The target is a bacterial DNA-binding transcriptional regulator of the ArsR family.

Target sequence: MSAEKYKDSAAVFRAFSDVKRIHIIGMLRRGERCACEILAELEISQPTLSHHMKILCDSGIVLPRKEGKWTHYSISPEGVRHAGNLLKELTDKDA

Starting antibody Fv, numbered sequentially along each chain: VH: EVQLVQSGAEVKKPGASVKVSCKASGYISKYEIFYWVRQAPGQGLEWIGEIEYSNSAPNFNEKFKSRATLTVDTSTSTAYLELSSLRSEDTAVYYCARIRYEYYWGQGTLVTVSS VL: DIQMTQSPSSLSASVGDRVTITCKASQNVDKHVAWFQQKPGKAPKGLIRSASNLESGVPSRFSGSGSGTDFTLTISSLQPEDFATYYCQQFSLDGVTFGQGTKVEIK

Modelled complex:
């Protein structure tokens, strides 16, 4: 496994390595949310939210969609499926 | 501009294997997802599985898991489907698609399995 | 395995008609439904993602709605180029399945 593949793999799991990001993922399970809704519920600053959403989007777990002045976010089922298989692959004795 | 160009038609005997290629042009995000979908003559669409472009284990429709292999060669920007132990029921047009951000489909590859 | 059942299996309509195709999931798939158009001899074309999000370049006469188990594709004013078969697809966490298709014929 190449060094780049290790870095890409680590980026996937950063989505789950922070309490705020886990909370955001939980909000998105029920459907697409605008950044305004996430800000209101978490009571965090917009720069703080942008930091978390970049990590979530870079992981492939969350997809952004621009609509008007707000970005909307949703869970990527494809990204979640691949994260689950990646976890299995990385821990497989005979990978 | 994004294009997916698939390999040409194949004729196979029952029990053989087939490997279909799907060459992508243009920019490809490392998070891009390739679907493989088939369509038997006169029938609907059937999902075979998916694979991330740069670095992930594939996911399969359970129906194909024991016979299908999905791979990607990033140096040639080519995704592959290999289907083994072919049966006459596997006769279909096989499509690849990029699906993460926008839908782009290959032109399809007819695989005919006949004795 | 999540089943997607389309209704009707086929229909005939005139240019200018409003056409509605429905798709029912066997279990909750939230908004993880896409719609595709396929013309004879051609690859499918994406129309709608995530139940209601129109794909780039798709005419505004196409729209999608629904959440949970019941989904609808609507063509507000049918055009001659809309003669095709339409497929719904769920892409939830459990995998991907397509509906059986709905053939739209122009009278």
């Amino acid at each position: 496994m190449s060094a780049e593949k290790y870095k890409d793999s680590a980026a996937v799991f950063r989505a789950f390595s922070d309490v705020k990001r886990i909370h955001i993922i939980g909000m998105l399970r029920r459907g697409e949310r605008c950044a305004c809704e996430i800000l209101a519920e978490l009571e965090i600053s917009q720069p703080t939210l942008s930091h978390h959403m970049k990590i979530l989007c870079d992981s492939g777990i969350v997809l952004p969609r621009k609509e008007g002045k707000w970005t909307h976010y949703s869970i990527s089922p494809e990204g979640v499926r691949h994260a689950g298989n990646l976890l299995k692959e990385l821990t497989d004795k005979d990978a | 501009e994004v294009q997916l160009v698939q390999s040409g038609a194949e004729v196979k005997k029952p029990g053989a294997s087939v490997k279909v290629s799907c060459k992508a042009s243009g920019y490809i995000s490392k998070y891009e997802i390739f679907y493989w979908v088939r369509q038997a003559p006169g029938q609907g669409l059937e999902w075979i599985g998916e694979i991330e472009y740069s670095n992930s284990a594939p996911n399969f429709n359970e129906k194909f898991k024991s016979r299908a292999t999905l791979t990607v060669d990033t140096s040639t920007s080519t995704a592959y489907l290999e289907l083994s132990s072919l049966r006459s029921e596997d006769t279909a047009v096989y499509y690849c698609a990029r699906i993460r951000y926008e839908y782009y489909w290959g032109q399809g590859t007819l695989v005919t399995v006949s004795s | 395995d999540i089943q997607m059942t389309q209704s009707p299996s086929s229909l005939s309509a005139s240019v200018g008609d409003r056409v509605t195709i429905t798709c029912k999931a066997s279990q909750n798939v939230d908004k993880h439904v896409a719609w595709f158009q396929q013309k004879p001899g051609k690859a499918p074309k994406g129309l709608i993602r995530s139940a209601s999000n129109l794909e780039s370049g798709v005419p505004s006469r196409f729209s999608g709605s629904g959440s949970g188990t019941d989904f609808t594709l609507t063509i507000s004013s049918l055009q001659p180029e809309d003669f095709a078969t339409y497929y719904c697809q769920q892409f939830s966490l459990d995998g991907v399945t397509f509906g059986q298709g709905t053939k739209v014929e122009i009278k």

All structures and binding outcomes here are computed predictions, not measurements.

What do VH Asn59→Asp and VL Leu93→Tyr do to affinity for the target? They raise predicted affinity, and this variant becomes the parent sequence, on which further mutations are made. VH Asn59 rests against the target's Arg81, whereas negatively charged Asp forms a salt bridge with it. VL Tyr93 keeps leucine's contacts with target Pro77 and Val80, and its larger side chain also reaches Ile75. Either mutation could account for the gain.

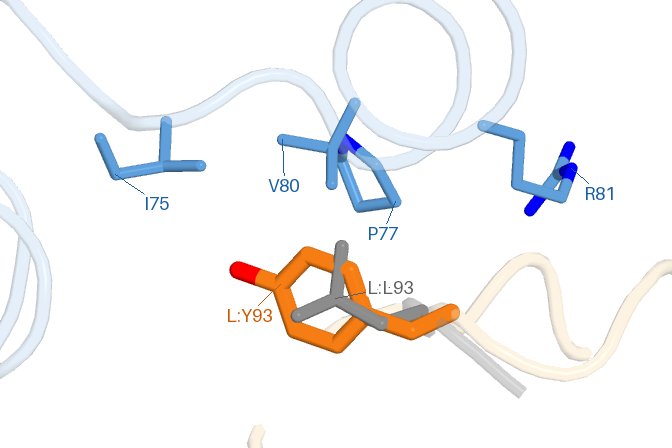
VL Leu93→Tyr, with the old side chain gray, the new one orange, and target Ile75, Pro77, Val80 and Arg81 blue. In every panel, a dashed line is a polar contact in that particular model; the text follows the consensus of the predictions, so the two can differ.

Is the variant with VH Tyr101→Gln and VL Phe91→Val an improvement over the parent sequence? No, predicted binding takes a step backward, so the pair is dropped. In the parent sequence, VH Tyr101 lies against target Leu63 and VL Phe91 against target Pro77. Removing both rings may weaken these nonpolar contacts, but the variant cannot be placed reliably on the target.

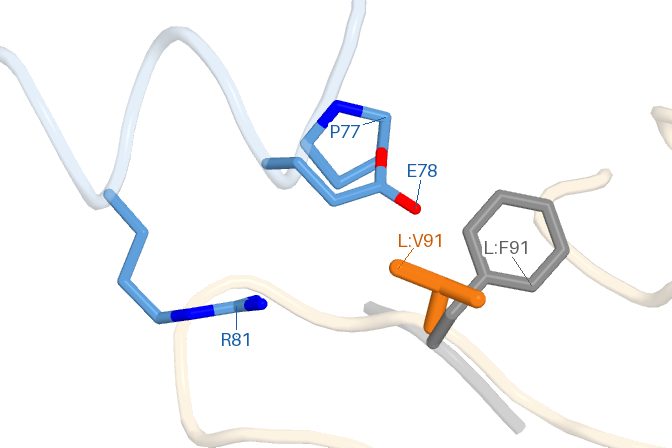
VL Phe91→Val beside target Pro77, Glu78 and Arg81.

Does VH Ala57→Lys make the association less stable? Yes, it is predicted to be far less stable, and alanine stays. This small CDR-H2 residue nestles against Asn85 and Leu86 on a target helix. A long, charged lysine plausibly fits poorly there, though no dependable structure emerges to show it.

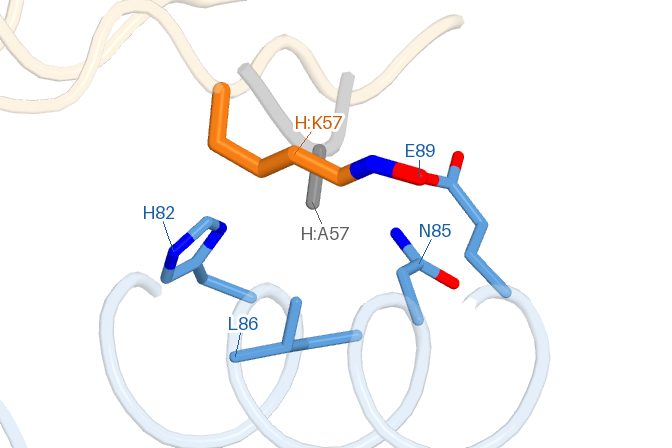
VH Ala57→Lys beside target His82, Asn85, Leu86 and Glu89.

What happens to affinity with VH Glu52→Asp and VH Arg100→Asn? Predicted affinity falls sharply, and neither is kept. VH Glu52 hydrogen-bonds to target His82. VH Arg100, in CDR-H3, lies against target Gly60 and Leu63 and hydrogen-bonds to Ser76 and the Gly60 backbone. The shorter replacements may not reach these partners, but the variant's position on the target is uncertain.

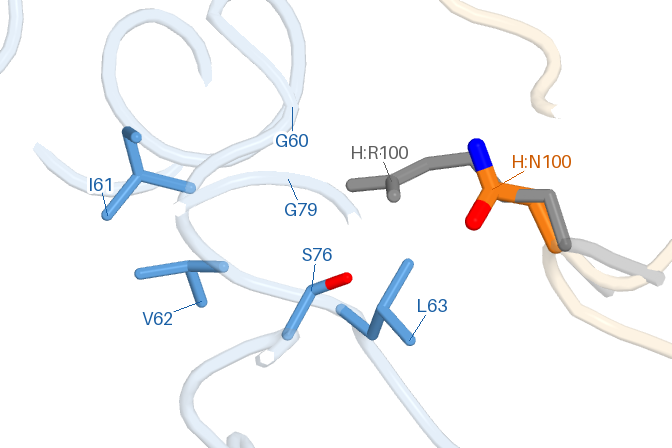
VH Arg100→Asn beside target Gly60, Ile61, Val62, Leu63, Ser76 and Gly79.

Does VL Tyr93→Ser improve on the parent sequence? No, it is a large step backward in predicted binding, so tyrosine stays. Its ring covers the target's Ile75, Pro77 and Val80 from CDR-L3. The variant has no trustworthy pose, but small, polar serine probably leaves this hydrophobic patch exposed.

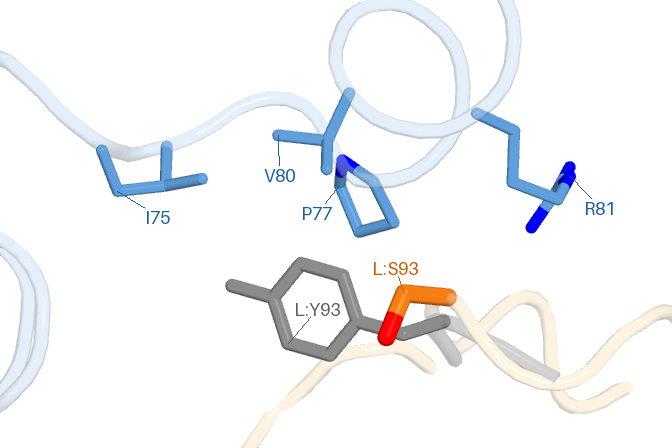
VL Tyr93→Ser beside target Ile75, Pro77, Val80 and Arg81.

Do VH Glu52→Ile and VL Phe91→Tyr destabilize the association? No, the modelled association becomes more stable, and both enter the parent sequence. VH Ile52 gives up glutamate's hydrogen bond to target His82 but still leans on that residue. VL Tyr91 touches target Pro77, as phenylalanine does. Elsewhere, the VH Pro58 backbone loses its hydrogen bond to target Asn85, and VH Glu50 comes near the like-charged target Glu78. These contacts do not explain the gain.

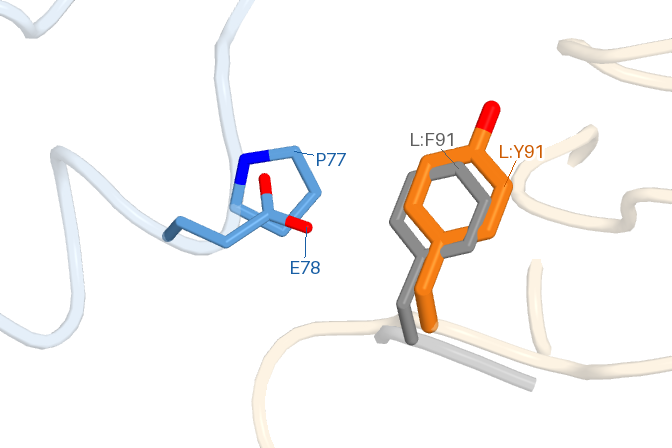
VL Phe91→Tyr beside target Pro77 and Glu78.

How do VH Asn55→His and VH Tyr101→Glu affect affinity? They reduce predicted affinity and are discarded. VH His55 retains contact with target His82 and adds Asp8. However, VH Glu101 loses tyrosine's hold on target Leu63, and VH Arg100 loses its bond to the target's Gly60 backbone. A carboxylate is a poor partner for leucine, which may outweigh the added contact.

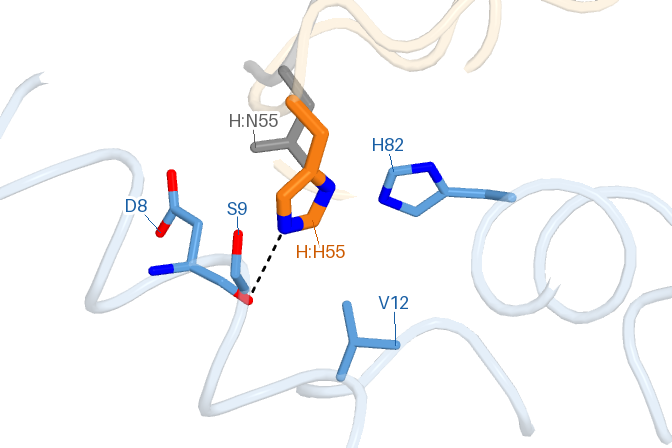
VH Asn55→His beside target Asp8, Ser9, Val12 and His82.

Is the variant with VH Asp59→Asn and VL His32→Asn an improvement? No, predicted binding is on par, and the parent sequence stands. VH Asn59 trades the salt bridge with target Arg81 for simple contact, while both it and the VH Pro58 backbone gain hydrogen bonds to target Asn85. VL Asn32 only grazes target Pro77, where histidine sits against it, and VH Arg100 loses its bond to target Gly60. The gains and losses may cancel.

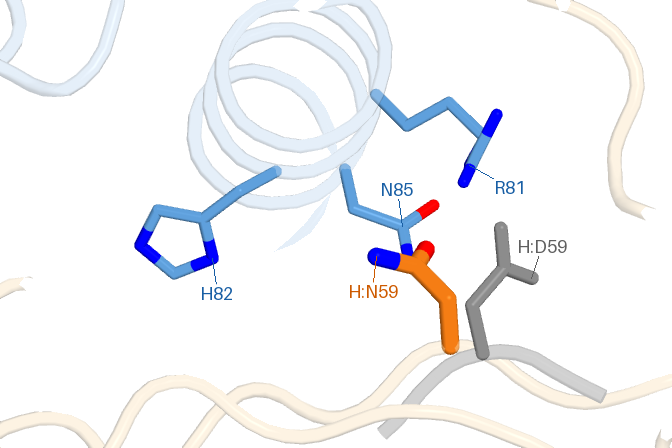
VH Asp59→Asn beside target Arg81, His82 and Asn85.

What do VH Ile52→Val and VL Tyr91→Asp do to affinity? They greatly reduce computed affinity, and neither carries forward. Valine offers less surface to target His82, while aspartate replaces the ring on target Pro77 with a negative charge near Glu78. Lost packing and repulsion are both plausible, but this round yields no reliable complex.

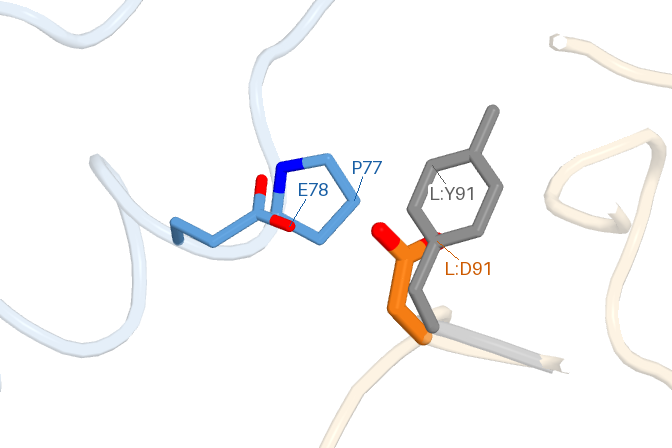
VL Tyr91→Asp, laid onto the parent sequence's pose, beside target Pro77 and Glu78.

Are VH Asp59→Glu and VH Ile99→Leu together an improvement? No, they set predicted binding back and are dropped. VH Glu59 preserves the salt bridge with target Arg81, but VH Leu99 loses isoleucine's steady contact with target Glu78. The altered branching may be the cost, even though VH Glu50 no longer sits close to that target acid.

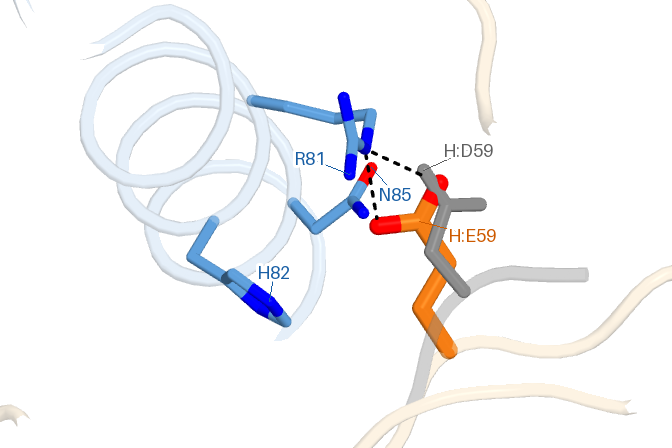
VH Asp59→Glu beside target Arg81, His82 and Asn85.

Does VH Ile33→Phe make the association less stable? No, it is predicted to be far more stable, and the mutation joins the parent sequence. At this CDR-H1 position, isoleucine touches only target Glu78, whereas phenylalanine spreads across Glu78, Gly79 and His82. VH Ala57 settles against target Asn85 and Leu86, and the VH Asn55 backbone bonds to target Lys5. Target Glu78 loses a hydrogen bond from VH Tyr35 but is relieved of VH Glu50's nearby charge. The broad ring probably seats the antibody better along the helix.

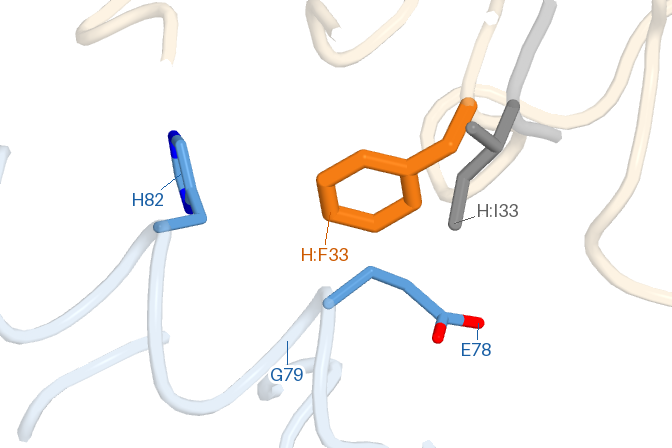
VH Ile33→Phe beside target Glu78, Gly79 and His82.

What becomes of affinity with VH Glu32→Arg and VH Tyr101→Gln? It drops steeply in the prediction, so both are set aside. VH Glu32 has no steady partner, and arginine merely brushes target Cys57, Leu63 and Pro64. VH Gln101 still meets target Leu63. Some contacts appear, including VH Tyr35's bond to target Glu78, but VH Ile99 leaves that residue, and VH Pro58 and Arg100 lose their bonds to target Asn85 and Gly60, respectively. The cost may lie in this wider rearrangement.

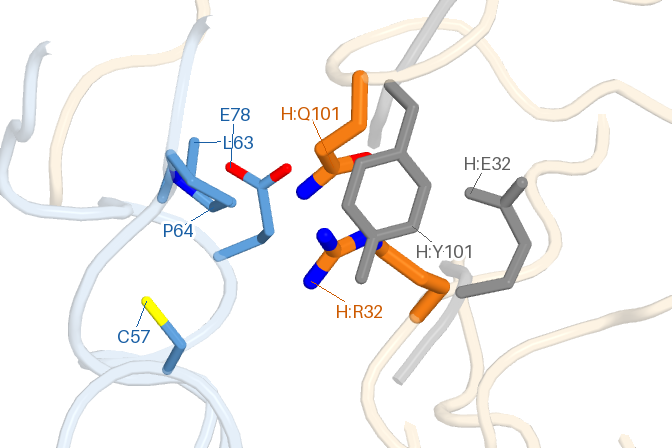
VH Tyr101→Gln and VH Glu32→Arg beside target Cys57, Leu63, Pro64 and Glu78.

Is VH Ala57→Lys an improvement over the current parent sequence? No, it is a step backward in predicted binding, and alanine remains. Lysine touches target Asn85 but loses alanine's contact with Leu86 and its backbone bond to Glu89. Backbone bonds from VH Pro58 to target Asn85 and from VL Tyr91 to target Arg81 also disappear. Both rounds with this mutation suggest that lysine hinders a close approach.

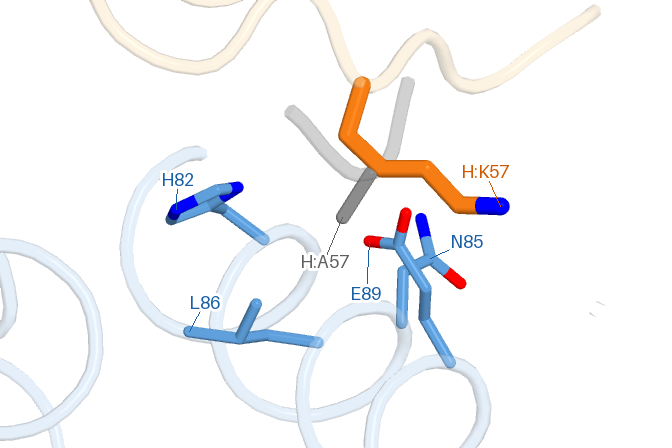
VH Ala57→Lys beside target His82, Asn85, Leu86 and Glu89.

Do VL Asn53→Ile and VL Tyr91→Val destabilize the association? Yes, the computed association is less stable, and the parent sequence is unchanged. VL Ile53 makes fuller contact with target Arg65 than asparagine does. VL Val91 still touches target Pro77 but loses the backbone bond to Arg81, while VH Arg100 loses a salt bridge with target Glu78. These losses may outweigh the gains, which include VH Tyr35's renewed contact with that glutamate.

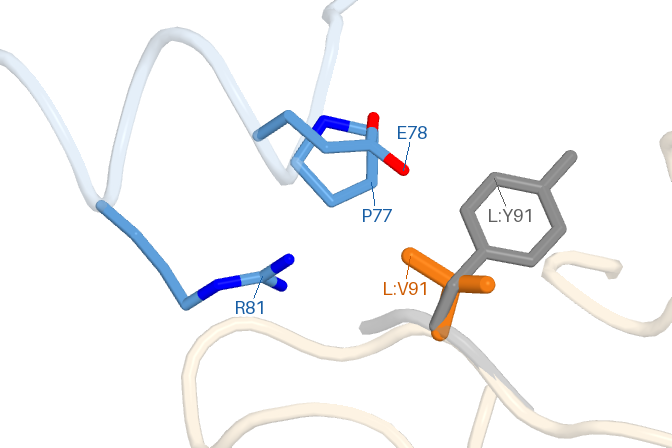
VL Tyr91→Val beside target Pro77, Glu78 and Arg81.

What does VL Tyr91→Trp do to affinity? It reduces predicted affinity, so tyrosine stays. Tryptophan keeps the contact with target Pro77 but loses the backbone hydrogen bond to target Arg81. Its extra bulk may nudge CDR-L3 out of position.

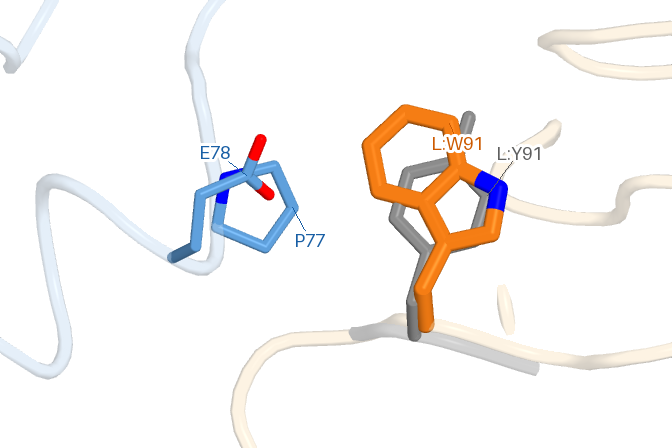
VL Tyr91→Trp beside target Pro77 and Glu78.

The best design comes from the eleventh round and carries VH Ile33→Phe, Glu52→Ile and Asn59→Asp, with VL Phe91→Tyr and Leu93→Tyr. It is predicted to bind far better than the starting antibody, with a confidently modelled interface.

Final sequence: VH: EVQLVQSGAEVKKPGASVKVSCKASGYISKYEFFYWVRQAPGQGLEWIGEIIYSNSAPDFNEKFKSRATLTVDTSTSTAYLELSSLRSEDTAVYYCARIRYEYYWGQGTLVTVSS VL: DIQMTQSPSSLSASVGDRVTITCKASQNVDKHVAWFQQKPGKAPKGLIRSASNLESGVPSRFSGSGSGTDFTLTISSLQPEDFATYYCQQYSYDGVTFGQGTKVEIK

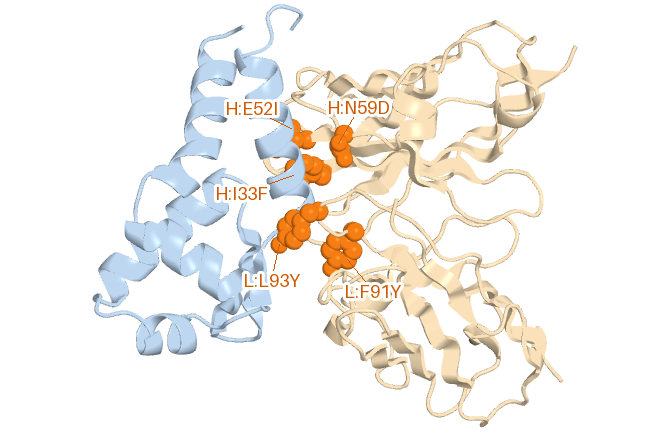
The final complex, with the target pale blue, the binder pale orange, and side chains that differ from the start as orange spheres.

The predictions favor aromatic rings over the target's surface from Ile75 to His82. The clearest cases, each tested by a single mutation, are Phe at VH 33, Tyr at VL 93, and Tyr in preference to Trp at VL 91. They also favor small Ala over Lys at VH 57, against target Asn85 and Leu86.

Paired mutations give weaker support for Ile at VH 52 and 99, Tyr at VH 101 against target Leu63, and Arg at VH 100 for its far-reaching polar contacts. Asp at VH 59 complements target Arg81, although a variant with Asn there fares about as well. The changes to avoid are those that replace interface rings with small or polar side chains, or add bulk where the antibody's backbone hydrogen-bonds to the target helix.